Antibody Fv mutants against a DUF4250 protein

The target is a DUF4250 domain-containing protein from Agarivorans.

Target sequence: MLDQQRVQQMDINILVSIVNMQIRNEFSSFTELCRFYELNQSQLSQRLASAGYQLQAKQQQFTAA

Starting Fv, numbered sequentially along each chain: VH: QVQLVQSGAEVKKPGASVKVSCKAFGYRSTRYNMHWVRQAPGQGLEWVGWIRILDGKTNYAQKFQGRVTMTRDTSISTAYMELSRLRSDDTAVYYCARSAFLIASFDIWGQGTMVTVSS VL: DIQMTQSPSSVSASVGDRVTIACRASESVSANLNWYQQRPGKAPQLLIYAASLLQSGVPSRFSGSGSGTDFTLTINSLQPEDFATYYCQQFERPPYTFGGGTKLEIK

Co-folded model of the target and the binder:
Amino acid sequence: MLDQQRVQQMDINILVSIVNMQIRNEFSSFTELCRFYELNQSQLSQRLASAGYQLQAKQQQFTAA
Amino acid sequence: QVQLVQSGAEVKKPGASVKVSCKAFGYRSTRYNMHWVRQAPGQGLEWVGWIRILDGKTNYAQKFQGRVTMTRDTSISTAYMELSRLRSDDTAVYYCARSAFLIASFDIWGQGTMVTVSS
Amino acid sequence: DIQMTQSPSSVSASVGDRVTIACRASESVSANLNWYQQRPGKAPQLLIYAASLLQSGVPSRFSGSGSGTDFTLTINSLQPEDFATYYCQQFERPPYTFGGGTKLEIK
Repeated sequence: MLDQQRVQQMDINILVSIVNMQIRNEFSSFTELCRFYELNQSQLSQRLASAGYQLQAKQQQFTAA
Repeated sequence: QVQLVQSGAEVKKPGASVKVSCKAFGYRSTRYNMHWVRQAPGQGLEWVGWIRILDGKTNYAQKFQGRVTMTRDTSISTAYMELSRLRSDDTAVYYCARSAFLIASFDIWGQGTMVTVSS
Repeated sequence: DIQMTQSPSSVSASVGDRVTIACRASESVSANLNWYQQRPGKAPQLLIYAASLLQSGVPSRFSGSGSGTDFTLTINSLQPEDFATYYCQQFERPPYTFGGGTKLEIK
């Protein structure tokens, strides 16, 4: 079962793929996704940024810089 | 223990409607989407759509658009799928399934509800 | 819609064998692919999510691999309880389509 603990330990490239898929399909923004799943938005954003993924505000998708 | 319990089998005539219920036990249902998947006898799985339990937002496969309505009652942890203008090729087992936290993988399924449409 | 093609449609194998089931997507689904097992008369059960991640409680003889358009499910050391039909499913975008299934028959 995928849970918040497993999200913290998940391979970052898999995590960004899942996050981007959720924004495309089930939410309108990264903020809405984080609110729904009760994820810390700043912490998750910083974790993705440390791996080189930045949120593109217009598309609401994380891309490699 | 986490489980989904569905309403019992239904026999319907063409042109009628059916409403299947799916009651959630053992988890906080408002933080999960509920999906509906059907399986005609001897056939594969077909995704019908999802409902976001928290706010009732829905997304239906185009094939079912205009005939399916998904609703929920959060006070009793129950989701519903109603299919109208039934035809014989709607005969199938209808499953509810919870999407796992964060992804659209279905980690908990109901036992299925057989809907038979016969003239 | 993203079409999912499974092969073979059925396979016959003996207990202890290694079995490989393929799933091909009509367009890239990245790693957004699930595998399910459905035993006769039962609801499907999740085996693998995100192409390669093992669901809790699933035996380690099951594994998944692939990304993009080509995916495989492997069962090492087949057991009698593995007699079932296996489905892949993409969750890249709605409708979240399934493959046609692979029926595994044990000799």

All structures and binding effects described here are computed predictions, and none has been measured.

1. What does light L54V, in CDR-L2, do to the starting design? Predicted affinity stays about the same. Light Leu54 only grazes target Arg6, so little is lost when the shorter valine makes no lasting contact. Neighboring light Leu53 picks up target Met10 without evident benefit, and the start remains the working design.

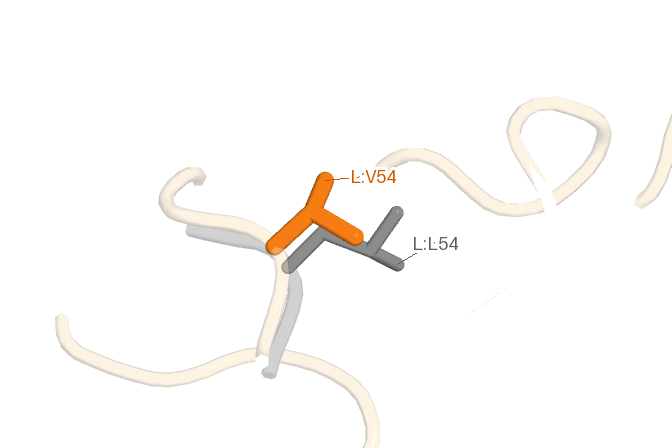
Light L54V is shown with the old side chain gray and the new one orange; target residues, blue in close-ups, are too distant to appear here. Throughout, dashed lines are the polar contacts of just the one model drawn; the text counts only contacts that most of the models share.

2. How does heavy R52V, in CDR-H2, fare? This mutant is expected to be a far weaker binder and is dropped. Heavy Arg52 forms a salt bridge with target Glu32, hydrogen bonds to the backbone of target Glu26, and lies against target Phe27 and Phe36. A small nonpolar valine offers neither that charge nor that reach. The mutant cannot be placed reliably on the target, so this explanation is inferred from the arginine's contacts alone.

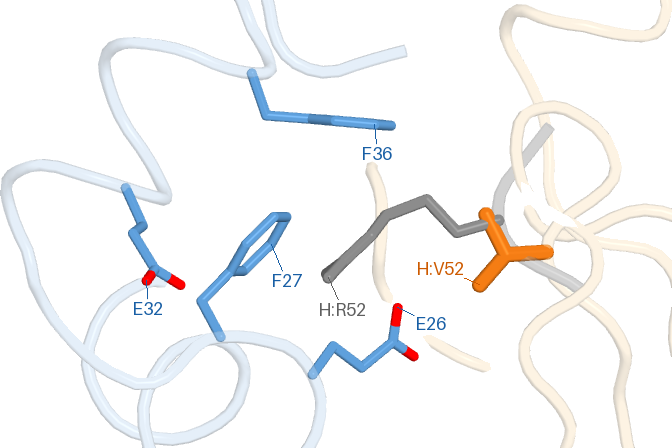
Heavy R52V is shown with target Glu26, Phe27, Glu32 and Phe36.

3. What follows from replacing a CDR-H1 arginine, with heavy R28N? Predicted affinity hardly moves, and the change is not kept. The salt bridge from heavy Arg28 to target Glu38 disappears, and asparagine finds no stable partner. Heavy Arg31 also pairs with that glutamate, which may make the bridge dispensable.

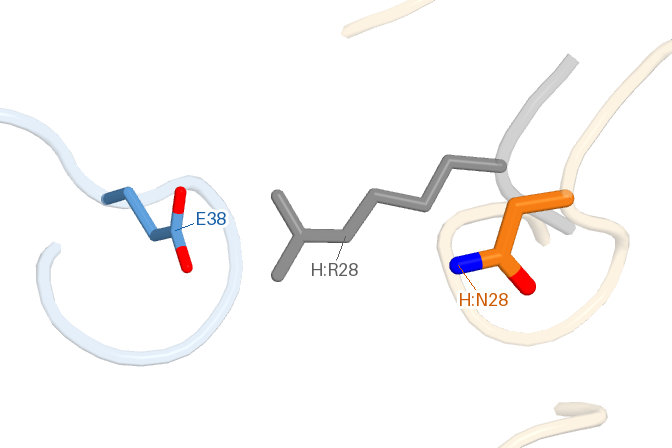
Heavy R28N is shown with target Glu38.

4. What happens when heavy N33R puts a positive charge into CDR-H1? The mutant is expected to bind about as well as the working design, which stays in place. Heavy Asn33 hydrogen bonds to target Glu26, whereas arginine rests against it, forms a salt bridge with it and hydrogen bonds to target Tyr37. Heavy Arg31 also gains packing with target Phe36. Losses elsewhere may cancel these gains: light Tyr96 and Tyr49 give up hydrogen bonds to target Glu26 and Arg6, respectively, and heavy Phe101 leaves target Gln4.

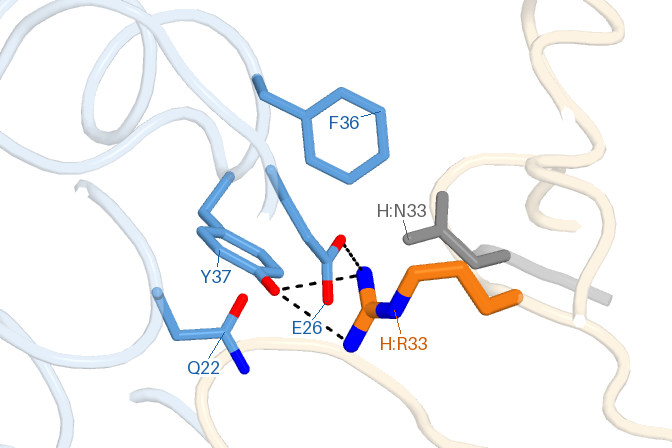
Heavy N33R is shown with target Gln22, Glu26, Phe36 and Tyr37.

5. Does light R93T, in CDR-L3, make a difference? It is expected to leave affinity much as it is, and is set aside. Both side chains merely brush target Asn25, suggesting a peripheral position. The backbone of light Glu92 gains a hydrogen bond to target Arg24, while heavy Arg31 loses its packing against target Glu38 and light Tyr49 its bond to target Arg6.

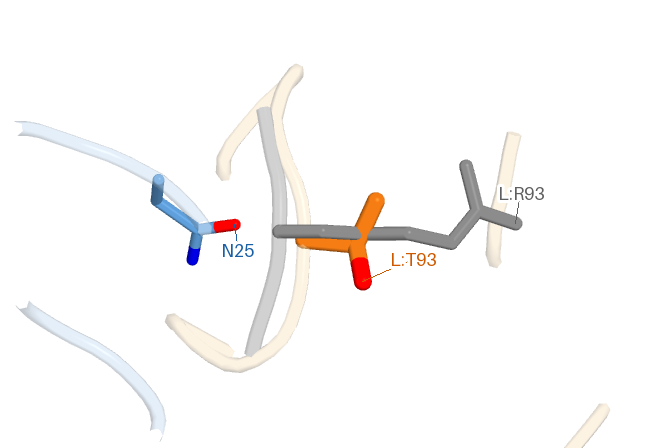
Light R93T is shown with target Asn25.

6. What is the effect of heavy N59D, in CDR-H2? Predicted affinity is essentially unchanged, as is the working design. Heavy Asn59 has only a glancing contact with target Asn25, and aspartate has none that persists. Heavy Arg52 loses target Phe27, and light Tyr49 and Tyr96 lose their hydrogen bonds to the target, apparently at little cost.

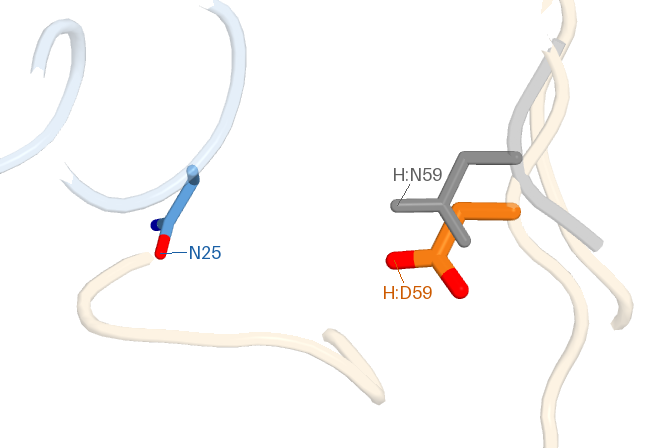
Heavy N59D is shown with target Asn25.

7. What comes of the double change heavy I103T/light A31V, in CDR-H3 and CDR-L1? Predicted affinity increases, and this mutant becomes the working design. Heavy Thr103 keeps the isoleucine's contact with target Ile18 but not with target Leu2. Light Ala31 only skims target Ser17, whereas the larger valine settles against target Ile14. Heavy Ala104 also meets target Met21, while heavy Phe101 loses target Gln4 and light Tyr49 its bond to target Arg6. Added nonpolar packing along the target helix is a plausible cause, but neither change is tested alone, so neither can take the credit.

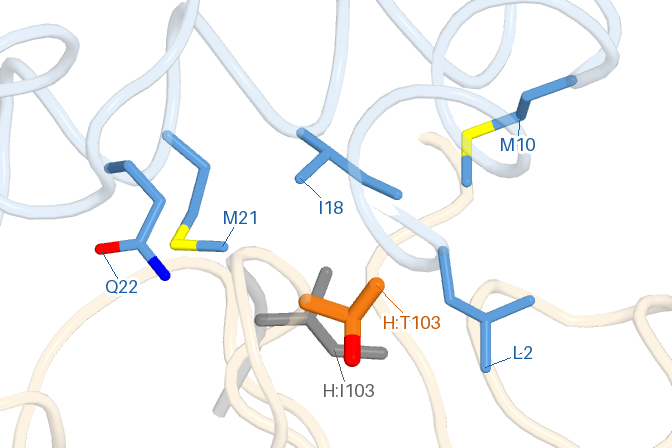
Heavy I103T is shown with target Leu2, Met10, Ile18, Met21 and Gln22.

8. How does leucine serve in CDR-H2, in heavy R52L? The change is expected to reduce affinity, so arginine stays. Leucine still touches target Phe36 but cannot reproduce the salt bridge to target Glu32 or the hydrogen bond to the target Glu26 backbone. Heavy Ala104 also parts from target Met21. Together with the valine mutant, this suggests that nonpolar bulk cannot replace the arginine's long, charged side chain.

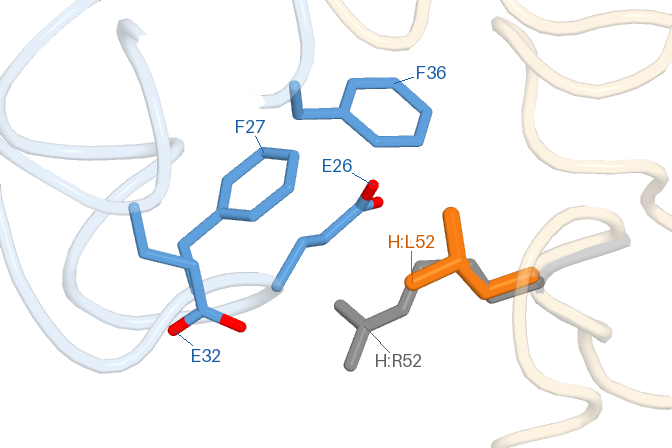
Heavy R52L is shown with target Glu26, Phe27, Glu32 and Phe36.

9. What does the framework change light Y49E bring? Predicted affinity decreases, and the tyrosine is retained. In the working design light Tyr49 scarcely reaches target Arg6, while glutamate forms a salt bridge with it, and light Phe91 gains contact with target Ile18. However, heavy Arg31 loses its hydrogen bond to the target Phe36 backbone, and heavy Ala104 loses target Met21. The new ion pair may not repay these losses and the cost of partly desolvating a charge.

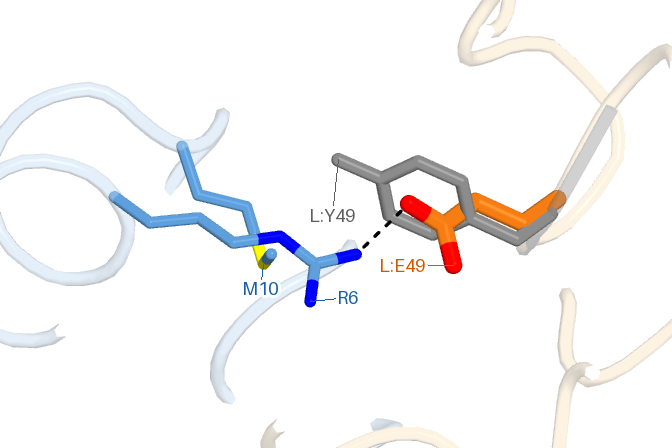
Light Y49E is shown with target Arg6 and Met10.

10. What happens when light F91V shrinks a CDR-L3 side chain? The mutant is expected to be a far stronger binder and takes over as the working design. Despite its size, light Phe91 makes only marginal contact with target Met21 and Asn25. With valine, the backbone at this position hydrogen bonds to target Asn25. Heavy Phe101 gains target Val7, while heavy Thr103 leaves target Ile18 and light Asn32 loses its bond to target Ser17. Removing the ring may let the loop sit better against the helix, though the contacts hardly explain so large a gain.

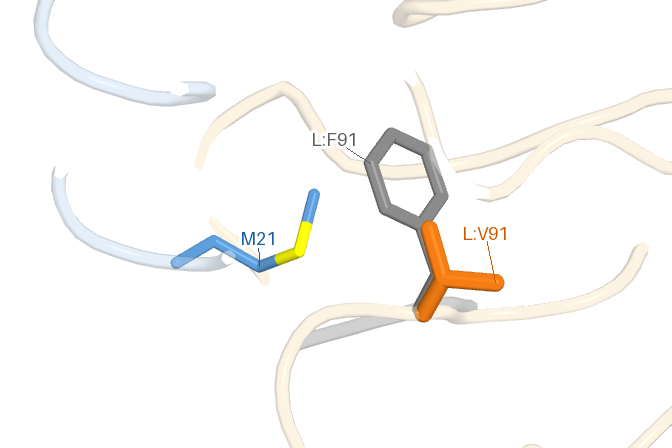
Light F91V is shown with target Met21.

11. How does light N32D, in CDR-L1, compare? It is expected to give a weaker binder and is not carried forward. Asparagine and aspartate both lie against target Met21, so the contacts do not explain the difference. One possibility is that a charged group is costlier than a neutral amide to shield from water beside methionine.

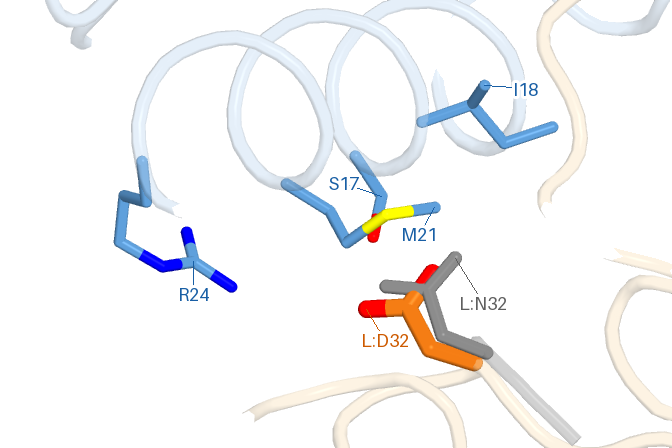
Light N32D is shown with target Ser17, Ile18, Met21 and Arg24.

12. What does a hydroxyl do in CDR-H3, added by heavy F101Y? Predicted affinity holds roughly level, and phenylalanine stays. Tyrosine preserves the ring's contacts with target Asp3, Val7, Tyr37 and Leu39, adds target Leu2, and hydrogen bonds to the target Tyr37 backbone. That bond may simply replace one the hydroxyl would make with water.

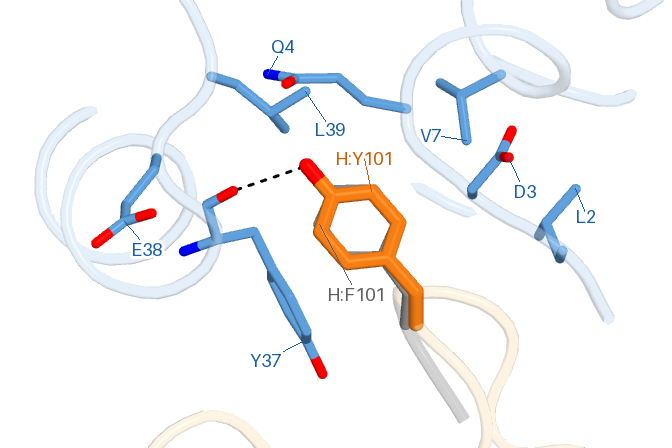
Heavy F101Y is shown with target Leu2, Asp3, Gln4, Val7, Tyr37, Glu38 and Leu39.

13. What about a negative charge in CDR-H1, from heavy N33D? No appreciable shift in affinity is predicted, and the working design stands. The asparagine's hydrogen bond to target Glu26 gives way to two like charges close together. Since arginine here also makes little difference, neither charge nor that hydrogen bond seems decisive at this position.

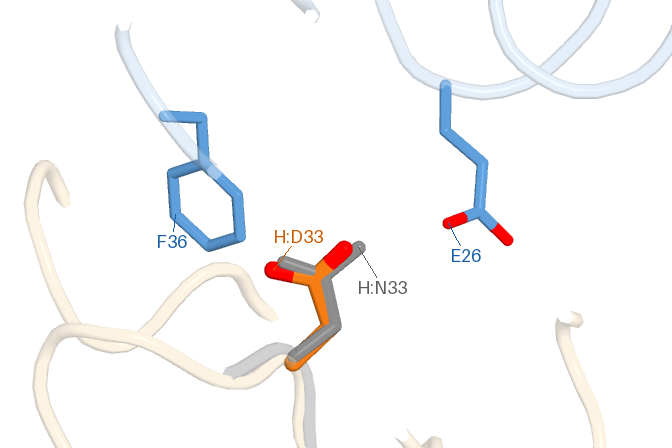
Heavy N33D is shown with target Glu26 and Phe36.

14. What results from the charge reversal light E92R, in CDR-L3? Predicted affinity decreases, so the glutamate remains. Light Glu92 forms a salt bridge with target Arg24, and its backbone bonds to target Asn25. Arginine makes backbone hydrogen bonds to both and leans on target Arg24, but brings two positive charges together. Light Asn32 regains its bond to target Ser17, and heavy Phe101 loses target Val7. Trading attraction for repulsion probably outweighs the added contacts.

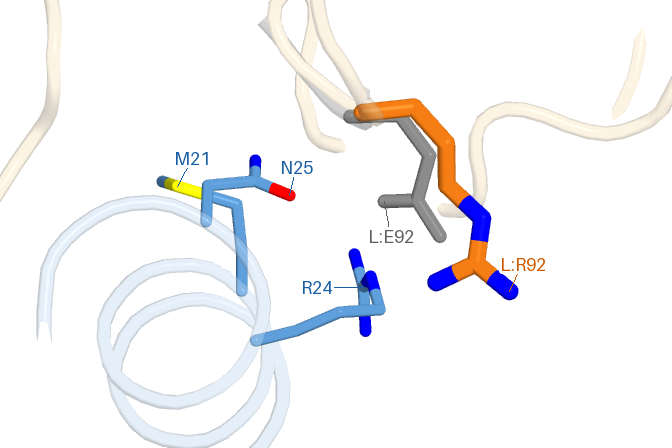
Light E92R is shown with target Met21, Arg24 and Asn25.

15. How does a nonpolar residue do in CDR-H1, in heavy N33I? The change is expected to enhance affinity and joins the working design. Isoleucine gives up the hydrogen bond to target Glu26 and instead nestles against that residue and target Phe36. Heavy Arg31 gains a bond to the target Arg35 backbone and heavy Leu102 gains packing with target Gln22, while heavy Arg28 loses its bridge to target Glu38. As neither arginine nor aspartate helps, nonpolar fit appears to matter more here than polar pairing.

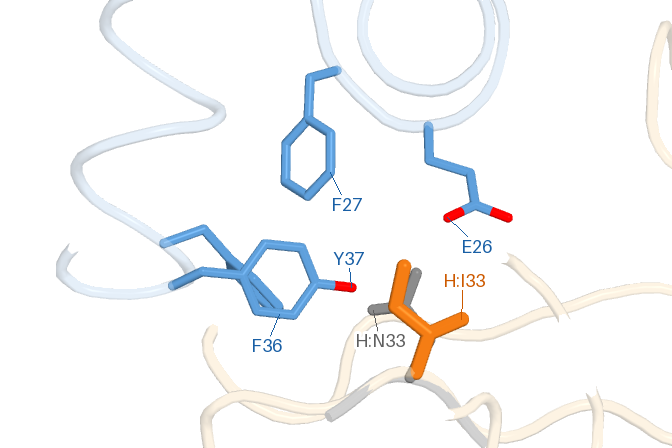
Heavy N33I is shown with target Glu26, Phe27, Phe36 and Tyr37.

16. What does isoleucine do in CDR-L2, in light S52I? Predicted affinity is about the same, and the change is left out. Light Ser52 just grazes target Ile14, and isoleucine makes fuller contact. Light Val31 and Leu53 already cover that target residue, perhaps leaving little to gain.

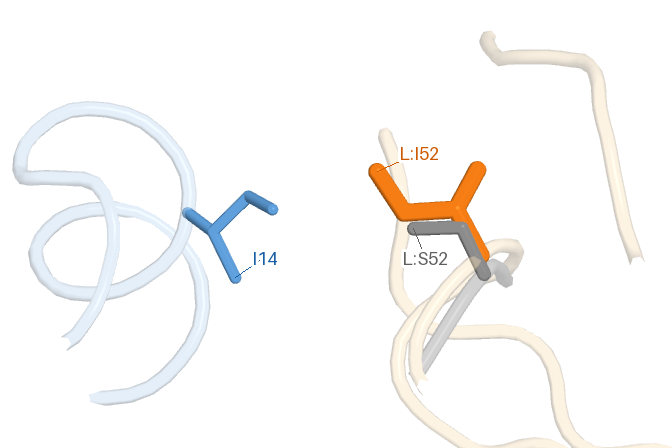
Light S52I is shown with target Ile14.

The best design overall carries heavy N33I/I103T and light A31V/F91V. It is expected to be a far stronger binder than the start, and its interface is modelled with confidence.

Final sequence: VH: QVQLVQSGAEVKKPGASVKVSCKAFGYRSTRYIMHWVRQAPGQGLEWVGWIRILDGKTNYAQKFQGRVTMTRDTSISTAYMELSRLRSDDTAVYYCARSAFLTASFDIWGQGTMVTVSS VL: DIQMTQSPSSVSASVGDRVTIACRASESVSVNLNWYQQRPGKAPQLLIYAASLLQSGVPSRFSGSGSGTDFTLTINSLQPEDFATYYCQQVERPPYTFGGGTKLEIK

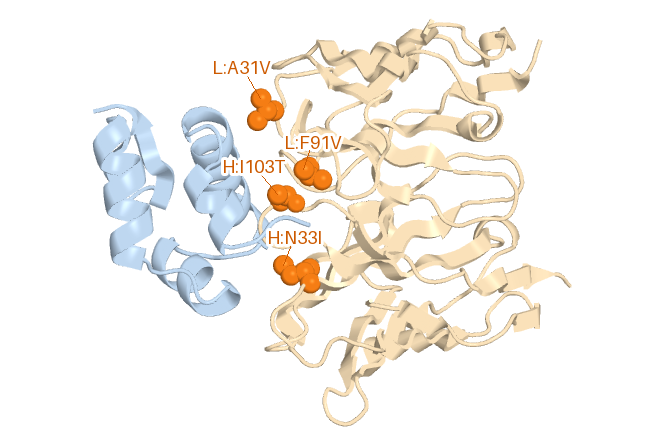
The final complex is shown with the target pale blue, the binder pale orange and the side chains that differ from the start as orange spheres.

Against this target, the predictions favor nonpolar packing supported by specific charge pairs. Heavy position 52 wants arginine, to reach target Glu32 and the target Glu26 backbone, and light position 92 wants an acidic side chain opposite target Arg24. Heavy position 33 does best with isoleucine against target Phe36, which heavy Arg31 and Leu54 also touch. Heavy position 101 accepts either phenylalanine or tyrosine beside target Val7, Tyr37 and Leu39, while heavy Leu102, never varied, sits among target Ile18, Gln22, Leu33 and Tyr37. A compact valine is strongly favored at light position 91, and light Val31 with heavy Thr103 is favored as a pair.

The predictions argue against aliphatic replacements for heavy Arg52, a bulky phenylalanine at light position 91, a positive charge at light position 92, and acids at light positions 32 and 49. An extra salt bridge, hydrogen bond or peripheral contact does not by itself ensure higher predicted affinity.